The target was an acyltransferase from an unclassified Oleiphilus, possibly just one domain of the full protein: MNLLSIDHKKTIKLTITVMRRVCYFPFKFFAFVNFSIRKTLFGSGNALNYLTQIDAEGVIFILCAYGAKIGKNCDIQPGITFHNCKNFKNLLIGNNCHIGKGCFFDLRDSVTVEDNVVISMYSKFVTHIDMTKSVLSDEFPAASAGIRIGSDSYLGIGSTVLMGVELGSKVLVGANSLVNVSVPSNSRVAGTPCKAILSKNTNESL
The starting binder was a 74-residue minibinder: SEIAEMLRDGFQSPEDIGAIALAEALRDLRREIAGSSSGARAAMARLVRFFVRFLRLEGFSPEKTERLRRFVES

Co-folded model of the target and the binder:
């Protein structure tokens, strides 16, 4: 029992927070059931599509229930999509990350996001290539490889990261960039394909 | 009531209260279909298993989880 005096604004905020947690609990359960039924009866694609229709708390719960590891204090925006996975064991997100609206995760292989990473809206993580139906498959056989985003890094809106890429820590990726090669820590890159952004005399906002 | 007993026995967090509300809804459903086909009863049993798994994934203790499961099946 807490009989200590608190101001009216603090009391109202606490009351709203408590009511929200109570009300979200049943919705989270039904989201979990719905996803699980879709996965079992209608296939992984149907279940993955359902994730675009529920709130972030439900999405995070389902990801973790099916094998993802997601750290504390993460802000995961709605509209995130997942592809090429039966479960979420290939998704590892550290603490204090932001994942913007509409990001795309190909989980054929692992995507590891370390602590304190900011991933802006509509970023894409492509962990595989499969040209099996094309004659090009003779030259470029199917392959997959993981992606790692080092701590304290920033990916600008609409950036794309390809399979096997490792970004070091404190990397800045400019908006709409294609990251097709690994990038060492403390780098600033932008473009399609990405190139180093150098020069003290050209201070640019990214 | 059984709900009052759970509240006195340490079900006091917002998550506990939400779980009790959900458990009551599931118990009401189970009671409504008690005379139904074996298929409906099997589907209800599966729903209770989802509920138990959900509680564990939410971090409920084994003791709280079993108490809520028994409540649903009472």
């Amino acid at each position: 029992m807490n009989l200590l005096s608190i101001d009216h604004k603090k009391t109202i905020k606490l009351t709203i927070t408590v009511m929200r947690r109570v009300c979200y609990f049943p919705f989270k359960f039904f989201a979990f059931v719905n996803f699980s039924i879709r996965k079992t009866l209608f296939g992984s694609g149907n279940a993955l599509n359902y994730l675009t229709q529920i709130d972030a708390e439900g999405v995070i719960f389902i990801l973790c229930a099916y094998g993802a590891k997601i750290g504390k204090n993460c802000d995961i925006q709605p509209g995130i999509t997942f592809h090429n996975c039966k479960n979420f064991k290939n998704l590892l997100i550290g603490n204090n990350c932001h994942i913007g609206k509409g990001c795309f995760f190909d989980l054929r292989d692992s995507v590891t996001v370390e602590d304190n990473v900011v991933i802006s809206m509509y970023s894409k993580f492509v962990t595989h290539i499969d040209m099996t139906k094309s004659v090009l498959s003779d030259e470029f056989p199917a392959a997959s490889a993981g992606i790692r985003i080092g701590s304290d890094s920033y990916l600008g809106i609409g950036s794309t990261v390809l399979m096997g890429v490792e970004l070091g820590s404190k990397v800045l990726v400019g908006a709409n960039s294609l990251v097709n090669v690994s990038v060492p820590s403390n780098s600033r890159v932008a473009g399609t394909p990405c190139k180093a952004i150098l020069s003290k005399n050209t201070n640019e906002s990214l | 009531s059984e709900i009052a007993e759970m509240l006195r026995d340490g079900f006091q967090s917002p998550e506990d209260i939400g779980a009790i509300a959900l458990a009551e809804a599931l118990r009401d459903l189970r009671r409504e279909i008690a005379g139904s086909s074996s298929g409906a009863r099997a589907a209800m049993a599966r729903l209770v298993r989802f509920f138990v798994r959900f509680l564990r994934l939410e971090g409920f203790s084994p003791e709280k989880t079993e108490r809520l499961r028994r409540f649903v099946e009472s």

The site was a greasy, helical patch on the target. Phe25, Phe29, Phe32 and Phe61 formed much of it, with Val18, Val22, Val33, Ile37 and Ala65 adding to the nonpolar surface. Arg21 and Lys28 brought positive charge, and Ser36 and Tyr66 some polarity. The binder met this patch mainly with its second and third helices. Everything I describe here, poses and outcomes alike, was computed by a structure prediction model rather than measured, and real binding may differ.

The first variant carried F54E, in the binder's third helix. What happened to binding with F54E was that it was predicted to go down, by a large margin, so the starting design remained the current lead. Phe54 had sat against the target's Phe25, Lys28, Phe29, Phe32 and Phe61. The variant could not be placed reliably, so there were no new contacts to read. A likely reason is that a charged carboxylate suits a cluster of aromatic rings poorly, even with Lys28 nearby.

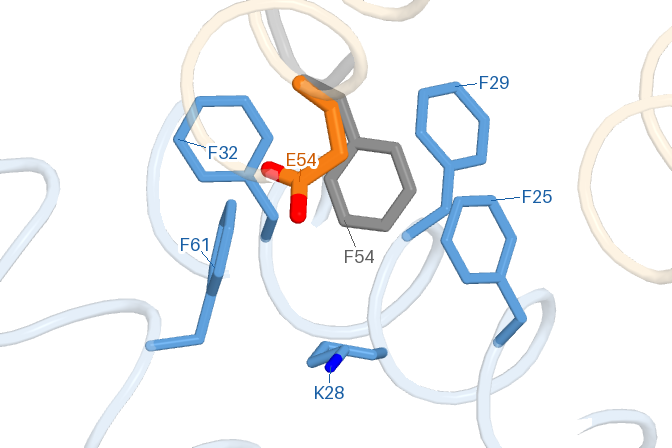
F54E laid onto the earlier design's pose, with the old side chain in gray, the new one in orange and the target's Phe25, Lys28, Phe29, Phe32 and Phe61 in blue. Each close-up shows one of several predicted models, with close polar atoms joined by dashes; the discussion ignores those that don't recur across predictions.

Next came L57A, one turn further along the same helix. Our model suggested that L57A plainly hindered recognition of the target, and the starting design was kept. Leu57 had rested on the target's Phe61 and Ala65, and Ala57 still touched both. Around it, the binder's Phe50 gained Ile37 and Arg53 gained a hydrogen bond to Tyr66, while Leu22 lost Phe30 and Leu47 lost Val33. The smaller side chain probably offered less nonpolar surface in this setting.

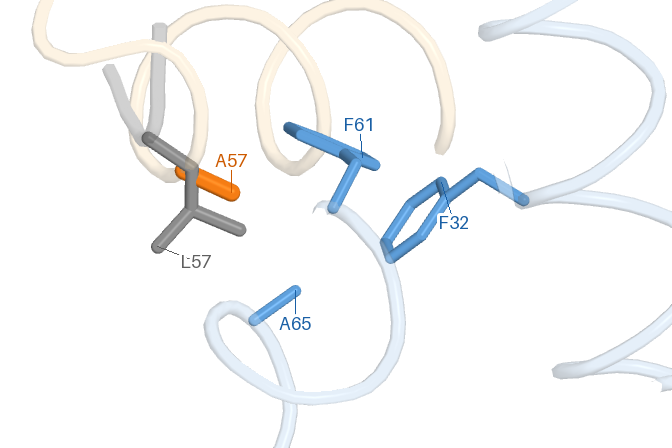
L57A beside the target's Phe32, Phe61 and Ala65.

The third variant reversed a charge with R53E, also in the third helix. Following R53E, the target was predicted to be bound about as well as by the current lead, which stayed in place. Arg53 had packed against the target's Phe32, and its side chain had hydrogen-bonded to the backbone of Ala65. Glu53 kept only a marginal touch on Phe32. The lost contacts do not explain so small an effect; perhaps they contributed little in this design.

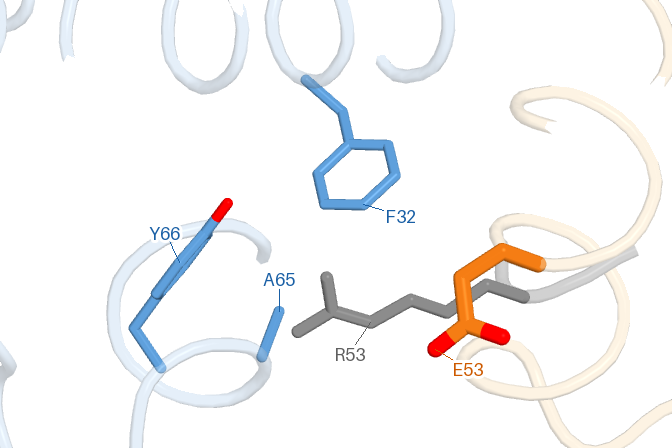
R53E beside the target's Phe32, Ala65 and Tyr66.

A four-part variant followed: D28N in the second helix, F51L and E58Q in the third, and P62D in the fourth. The D28N, F51L, E58Q, P62D variant's predicted binding to the target plainly underperformed the current lead, so none of the four was carried forward. Positions 28 and 62 had no steady target contact before or after. Leu51 kept Phe51's contact with the target's Phe29. Gln58 still lay against Phe25 and Phe61, but the salt bridge from Glu58 to Lys28 was gone. Losing that charge pairing may have hurt, though the combination cannot prove it.

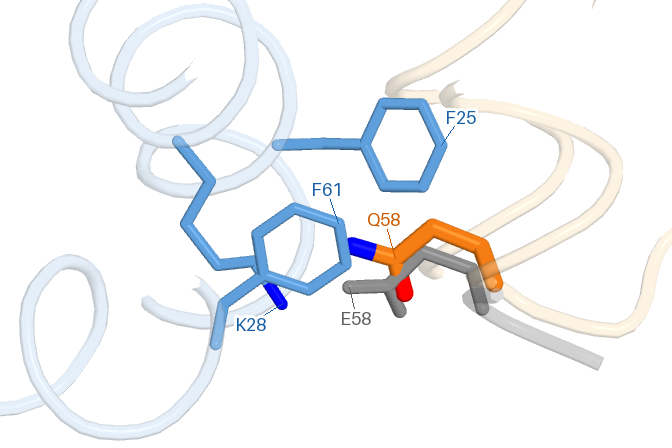
E58Q beside the target's Phe25, Lys28 and Phe61.

The next variant combined R53Y, F54H and E58P in the third helix with F60I in the loop after it. What happened to binding with these four substitutions was that it was predicted to go down sharply, and the starting design held. At stake were Arg53's contacts with the target's Phe32 and Ala65, Phe54's broad aromatic packing, Glu58's salt bridge with Lys28 and Phe60's contact with Phe25. No dependable pose emerged, so the share of each substitution stayed unknown. Proline's known tendency to disrupt helices may have contributed.

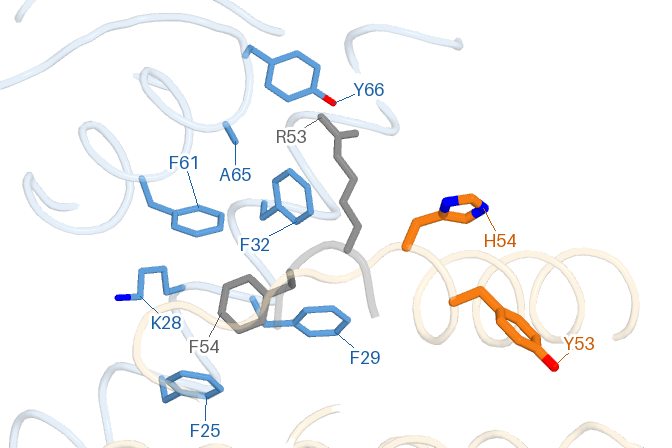
F54H and R53Y laid onto the earlier design's pose, with the target's Phe25, Lys28, Phe29, Phe32, Phe61, Ala65 and Tyr66.

Then a single substitution, A19V, was tried in the second helix. Our model suggested that A19V plainly hindered recognition of the target, and it was not kept. Ala19 had packed on the target's Phe25; Val19 only grazed that ring, and the binder's Leu55 lost its own contact with Phe25. The bulkier side chain may have been a poorer fit in a spot that accommodated alanine.

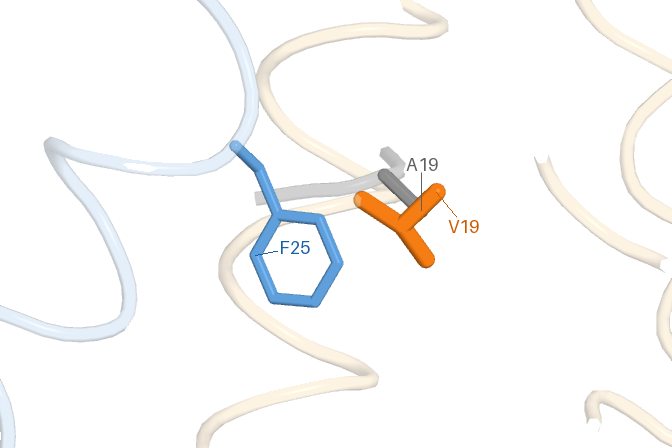
A19V beside the target's Phe25.

One residue back along the helix, the next variant carried G18A. Following G18A, the target was predicted to be bound better than by the current lead, a plain gain, and this design became the new lead. Gly18 had lain near the target's Val22, Phe25 and Pro26 without much contact. Ala18 packed against Val22 and Phe25. Elsewhere, Ile17 let go of Val22 and Leu55 let go of Phe25. The added methyl group probably supplied useful nonpolar contact without demanding much room.

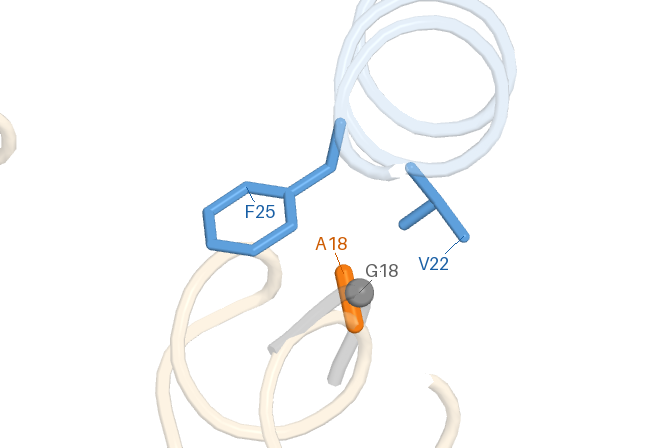
G18A beside the target's Val22 and Phe25.

On that background came V48I, in the third helix. The V48I variant's predicted binding to the target roughly paralleled the current lead, so the G18A design stayed. Neither valine nor isoleucine made a steady target contact, which probably explains why one small nonpolar side chain could stand in for the other.

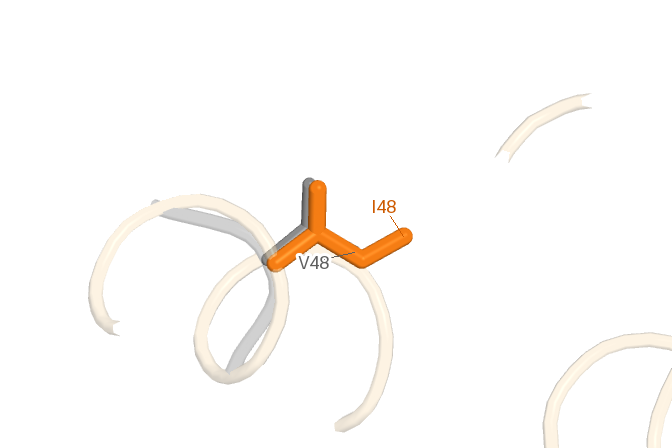
V48I, with no target residue close enough to be drawn.

The following variant joined Q12N in a loop, E32R in the second helix, and F50L and L57A in the third. What happened to binding with these four together was that it was predicted to go up, again plainly, and all four were carried forward with Ala18. Residues 12 and 32 had no steady target contact in either version. Phe50 had packed on the target's Phe29, Val33, Ser36 and Ile37, whereas Leu50 kept only Val33 and Ser36. Ala57 retained Phe61 and Ala65 but gave up Leu57's contact with Phe32. Arg53 gained a hydrogen bond to Tyr66. This count of contacts does not explain the gain. L57A had been unfavorable alone in the starting design, so its value may depend on its surroundings.

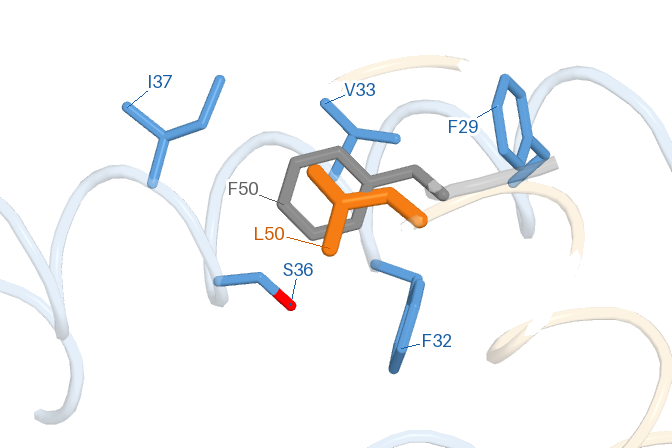
F50L beside the target's Phe29, Phe32, Val33, Ser36 and Ile37.

From this lead, a variant took E15L in the second helix with L47I, L50I and F51M in the third. Our model suggested that the combination plainly hindered recognition of the target, and the lead was unchanged. Glu15's salt bridge with the target's Arg21 disappeared, although Leu15 packed on Arg21, Val22 and Phe25. Ile47 lost Leu47's contacts with Phe29 and Val33. Ile50 kept Val33 and Ser36 and added Phe32, while Met51 stayed on Phe29. Glu58 picked up a salt bridge with Arg21 and a backbone hydrogen bond to it, but Ala18 lost Val22. The lost Glu15 charge pairing may have mattered, but so may the changes at 47.

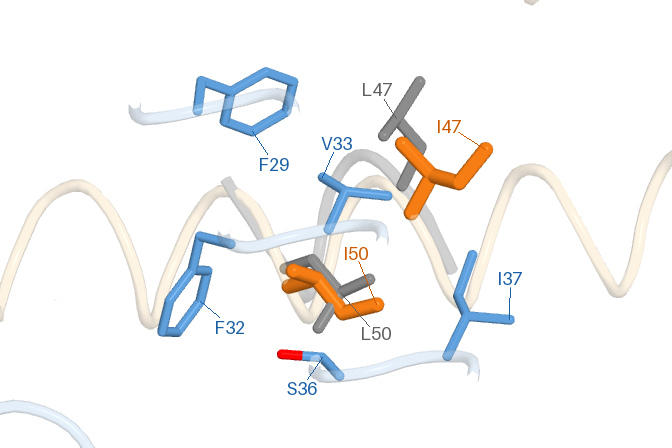
L50I and L47I beside the target's Phe29, Phe32, Val33, Ser36 and Ile37.

The next set was A18E and L26F in the second helix, with R53Q and A57Q in the third. Following these substitutions, the target was predicted to be bound far worse than by the current lead, which was kept. Yet Glu18 still met the target's Val22 and Phe25, Phe26 still met Phe29, and Gln57 added Cys64 to Phe61 and Ala65. Gln53 held Phe32 but lost the hydrogen bond to Tyr66, and Leu47 lost Val33. Those modest losses do not account for the drop; polar groups placed against nonpolar surface may be part of it.

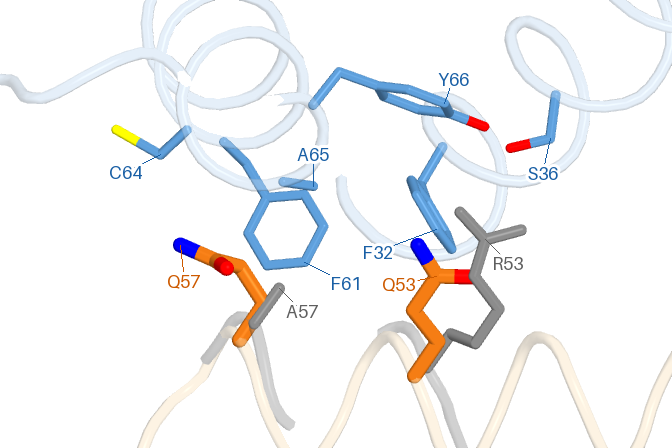
A57Q and R53Q beside the target's Phe32, Ser36, Phe61, Cys64, Ala65 and Tyr66.

Another variant brought P14A, A18Y and L22P in the second helix together with F60H in the loop. The combined variant's predicted binding to the target underperformed the current lead by a large margin, and nothing was adopted. Pro14 had packed on the target's Val18 and Arg21, Ala18 on Val22 and Phe25, Leu22 on Phe25 and Phe29, and Phe60 on Phe25. With no trustworthy placement, those contacts could not be followed. A proline within the helix at 22 is a plausible problem, but not an isolated one.

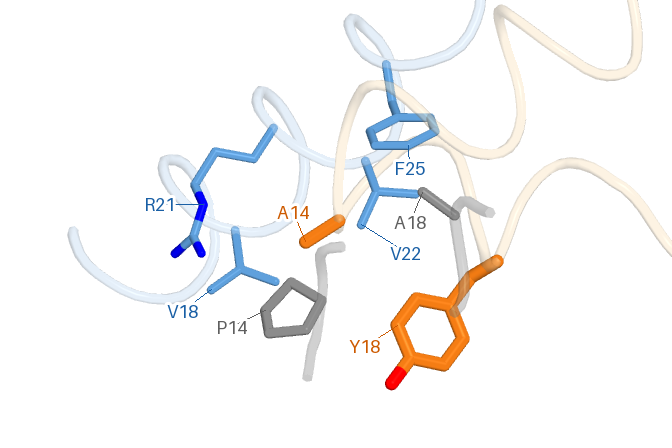
A18Y and P14A laid onto the earlier design's pose, with the target's Val18, Arg21, Val22 and Phe25.

A18G then took position 18 back to glycine. What happened to binding with A18G was that it was predicted to go down plainly, so Ala18 stayed. Gly18 left only faint contact with the target's Val22 and Phe25. Ile17 regained Val22, while Leu50 lost Ser36. Together with the earlier G18A result, this suggests that alanine's small nonpolar side chain helped in both backgrounds.

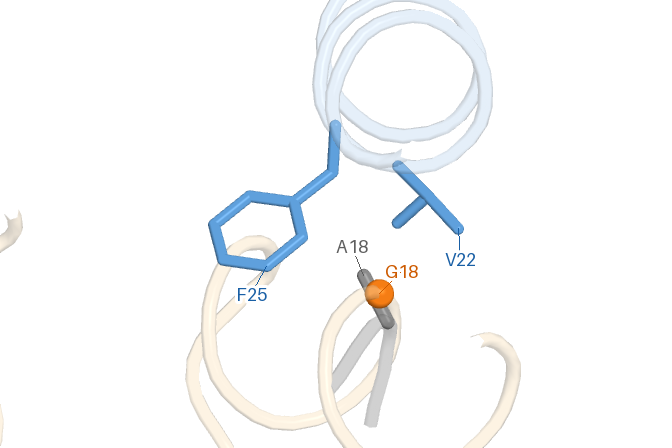
A18G beside the target's Val22 and Phe25.

The next variant set A18K in the second helix alongside L47I, L50I and F54Q in the third. Our model suggested that this combination strongly hindered recognition of the target, and the lead stood. The contacts in question were Ala18's with the target's Val22 and Phe25, Leu47's with Phe29 and Val33, Leu50's with Val33 and Ser36, and Phe54's with the aromatic cluster and Lys28. The pose was too uncertain to trace them. Replacing aromatic Phe54 with polar glutamine was probably unfavorable, though three other changes came with it.

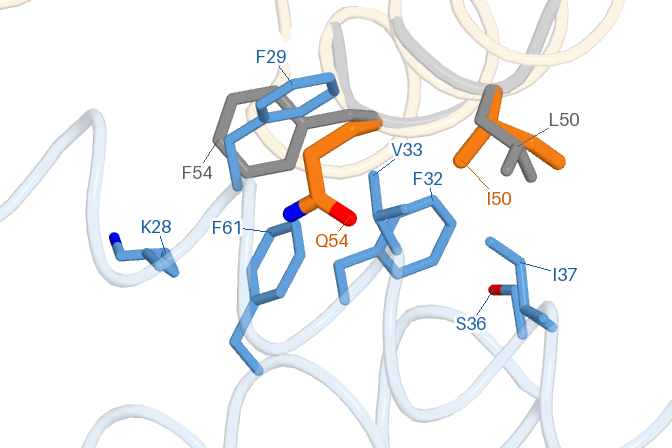
F54Q and L50I laid onto the earlier design's pose, with the target's Lys28, Phe29, Phe32, Val33, Ser36, Ile37 and Phe61.

Four third-helix substitutions came next: A42R, R46A, L50D and A57L. Following them, the target was predicted to be bound far worse than by the current lead, which remained. Residues 42 and 46 had no steady target contact in either form. Asp50 kept the target's Val33 but lost Ser36, Leu57 covered the same Phe61 and Ala65 as Ala57, and Leu22 gained Phe30. A charge at 50 beside nonpolar Val33 may have been costly.

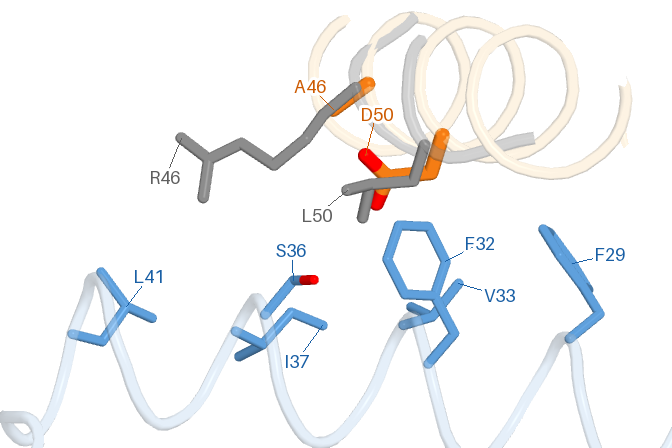
L50D and R46A beside the target's Phe29, Phe32, Val33, Ser36, Ile37 and Leu41.

The last variant combined P14Y and L22N in the second helix with L50W and A57D in the third. Its predicted binding to the target underperformed the current lead by a wide margin, and it was set aside. The lead's contacts at these positions had reached Val18 and Arg21 from Pro14, Phe25 and Phe29 from Leu22, Val33 and Ser36 from Leu50, and Phe61 and Ala65 from Ala57. None could be traced in an unreliable pose. New polarity at 22 and 57, facing nonpolar surface, may have contributed.

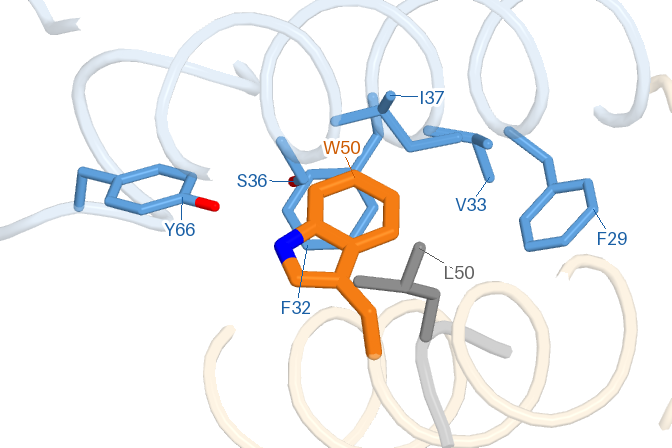
L50W laid onto the earlier design's pose, with the target's Phe29, Phe32, Val33, Ser36, Ile37 and Tyr66.

The best design overall therefore carried Q12N, G18A, E32R, F50L and L57A, and was predicted to bind far better than the start: SEIAEMLRDGFNSPEDIAAIALAEALRDLRRRIAGSSSGARAAMARLVRLFVRFLRAEGFSPEKTERLRRFVES

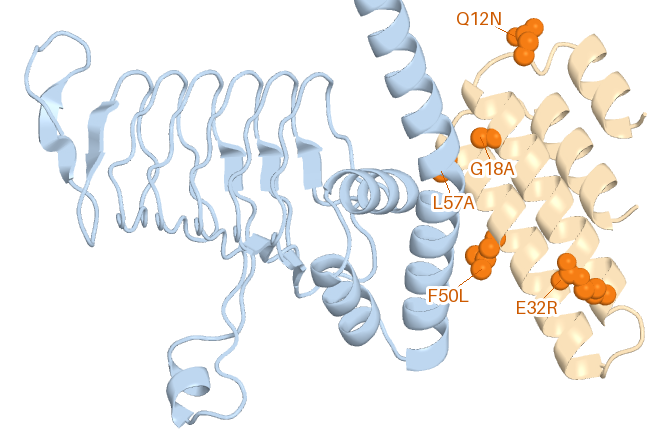
The whole final complex, with the target in pale blue, the binder in pale orange and the side chains that differ from the start as orange spheres.

What did this target want from a binder? The predictions favored a nonpolar face, with Phe54 at the aromatic cluster of Phe25, Phe29, Phe32 and Phe61. Glutamate there was strongly unfavorable by itself; histidine and glutamine appeared only in failed combinations. Position 18 favored alanine over glycine in both direct comparisons, while glutamate, tyrosine and lysine were never tested there alone. Position 19 favored alanine over valine.

Leucines at 22, 26 and 47 supplied further nonpolar contact. Leu50 belonged to a successful combination, while isoleucine, aspartate and tryptophan there came only with losing sets. Ala57 suited the final background, but L57A alone had weakened the starting design, so that lesson depends on context. Glu15 facing Arg21 and Glu58 facing Lys28 made sensible charge pairs, and the variants that lost them fared worse, always with other changes present. Position 53 tolerated a charge reversal early on, so its hydrogen bond should not be treated as essential. The predictions favored keeping polar or charged side chains off the aromatic patch, avoiding added bulk at 19, and being wary of proline inside the contacting helices.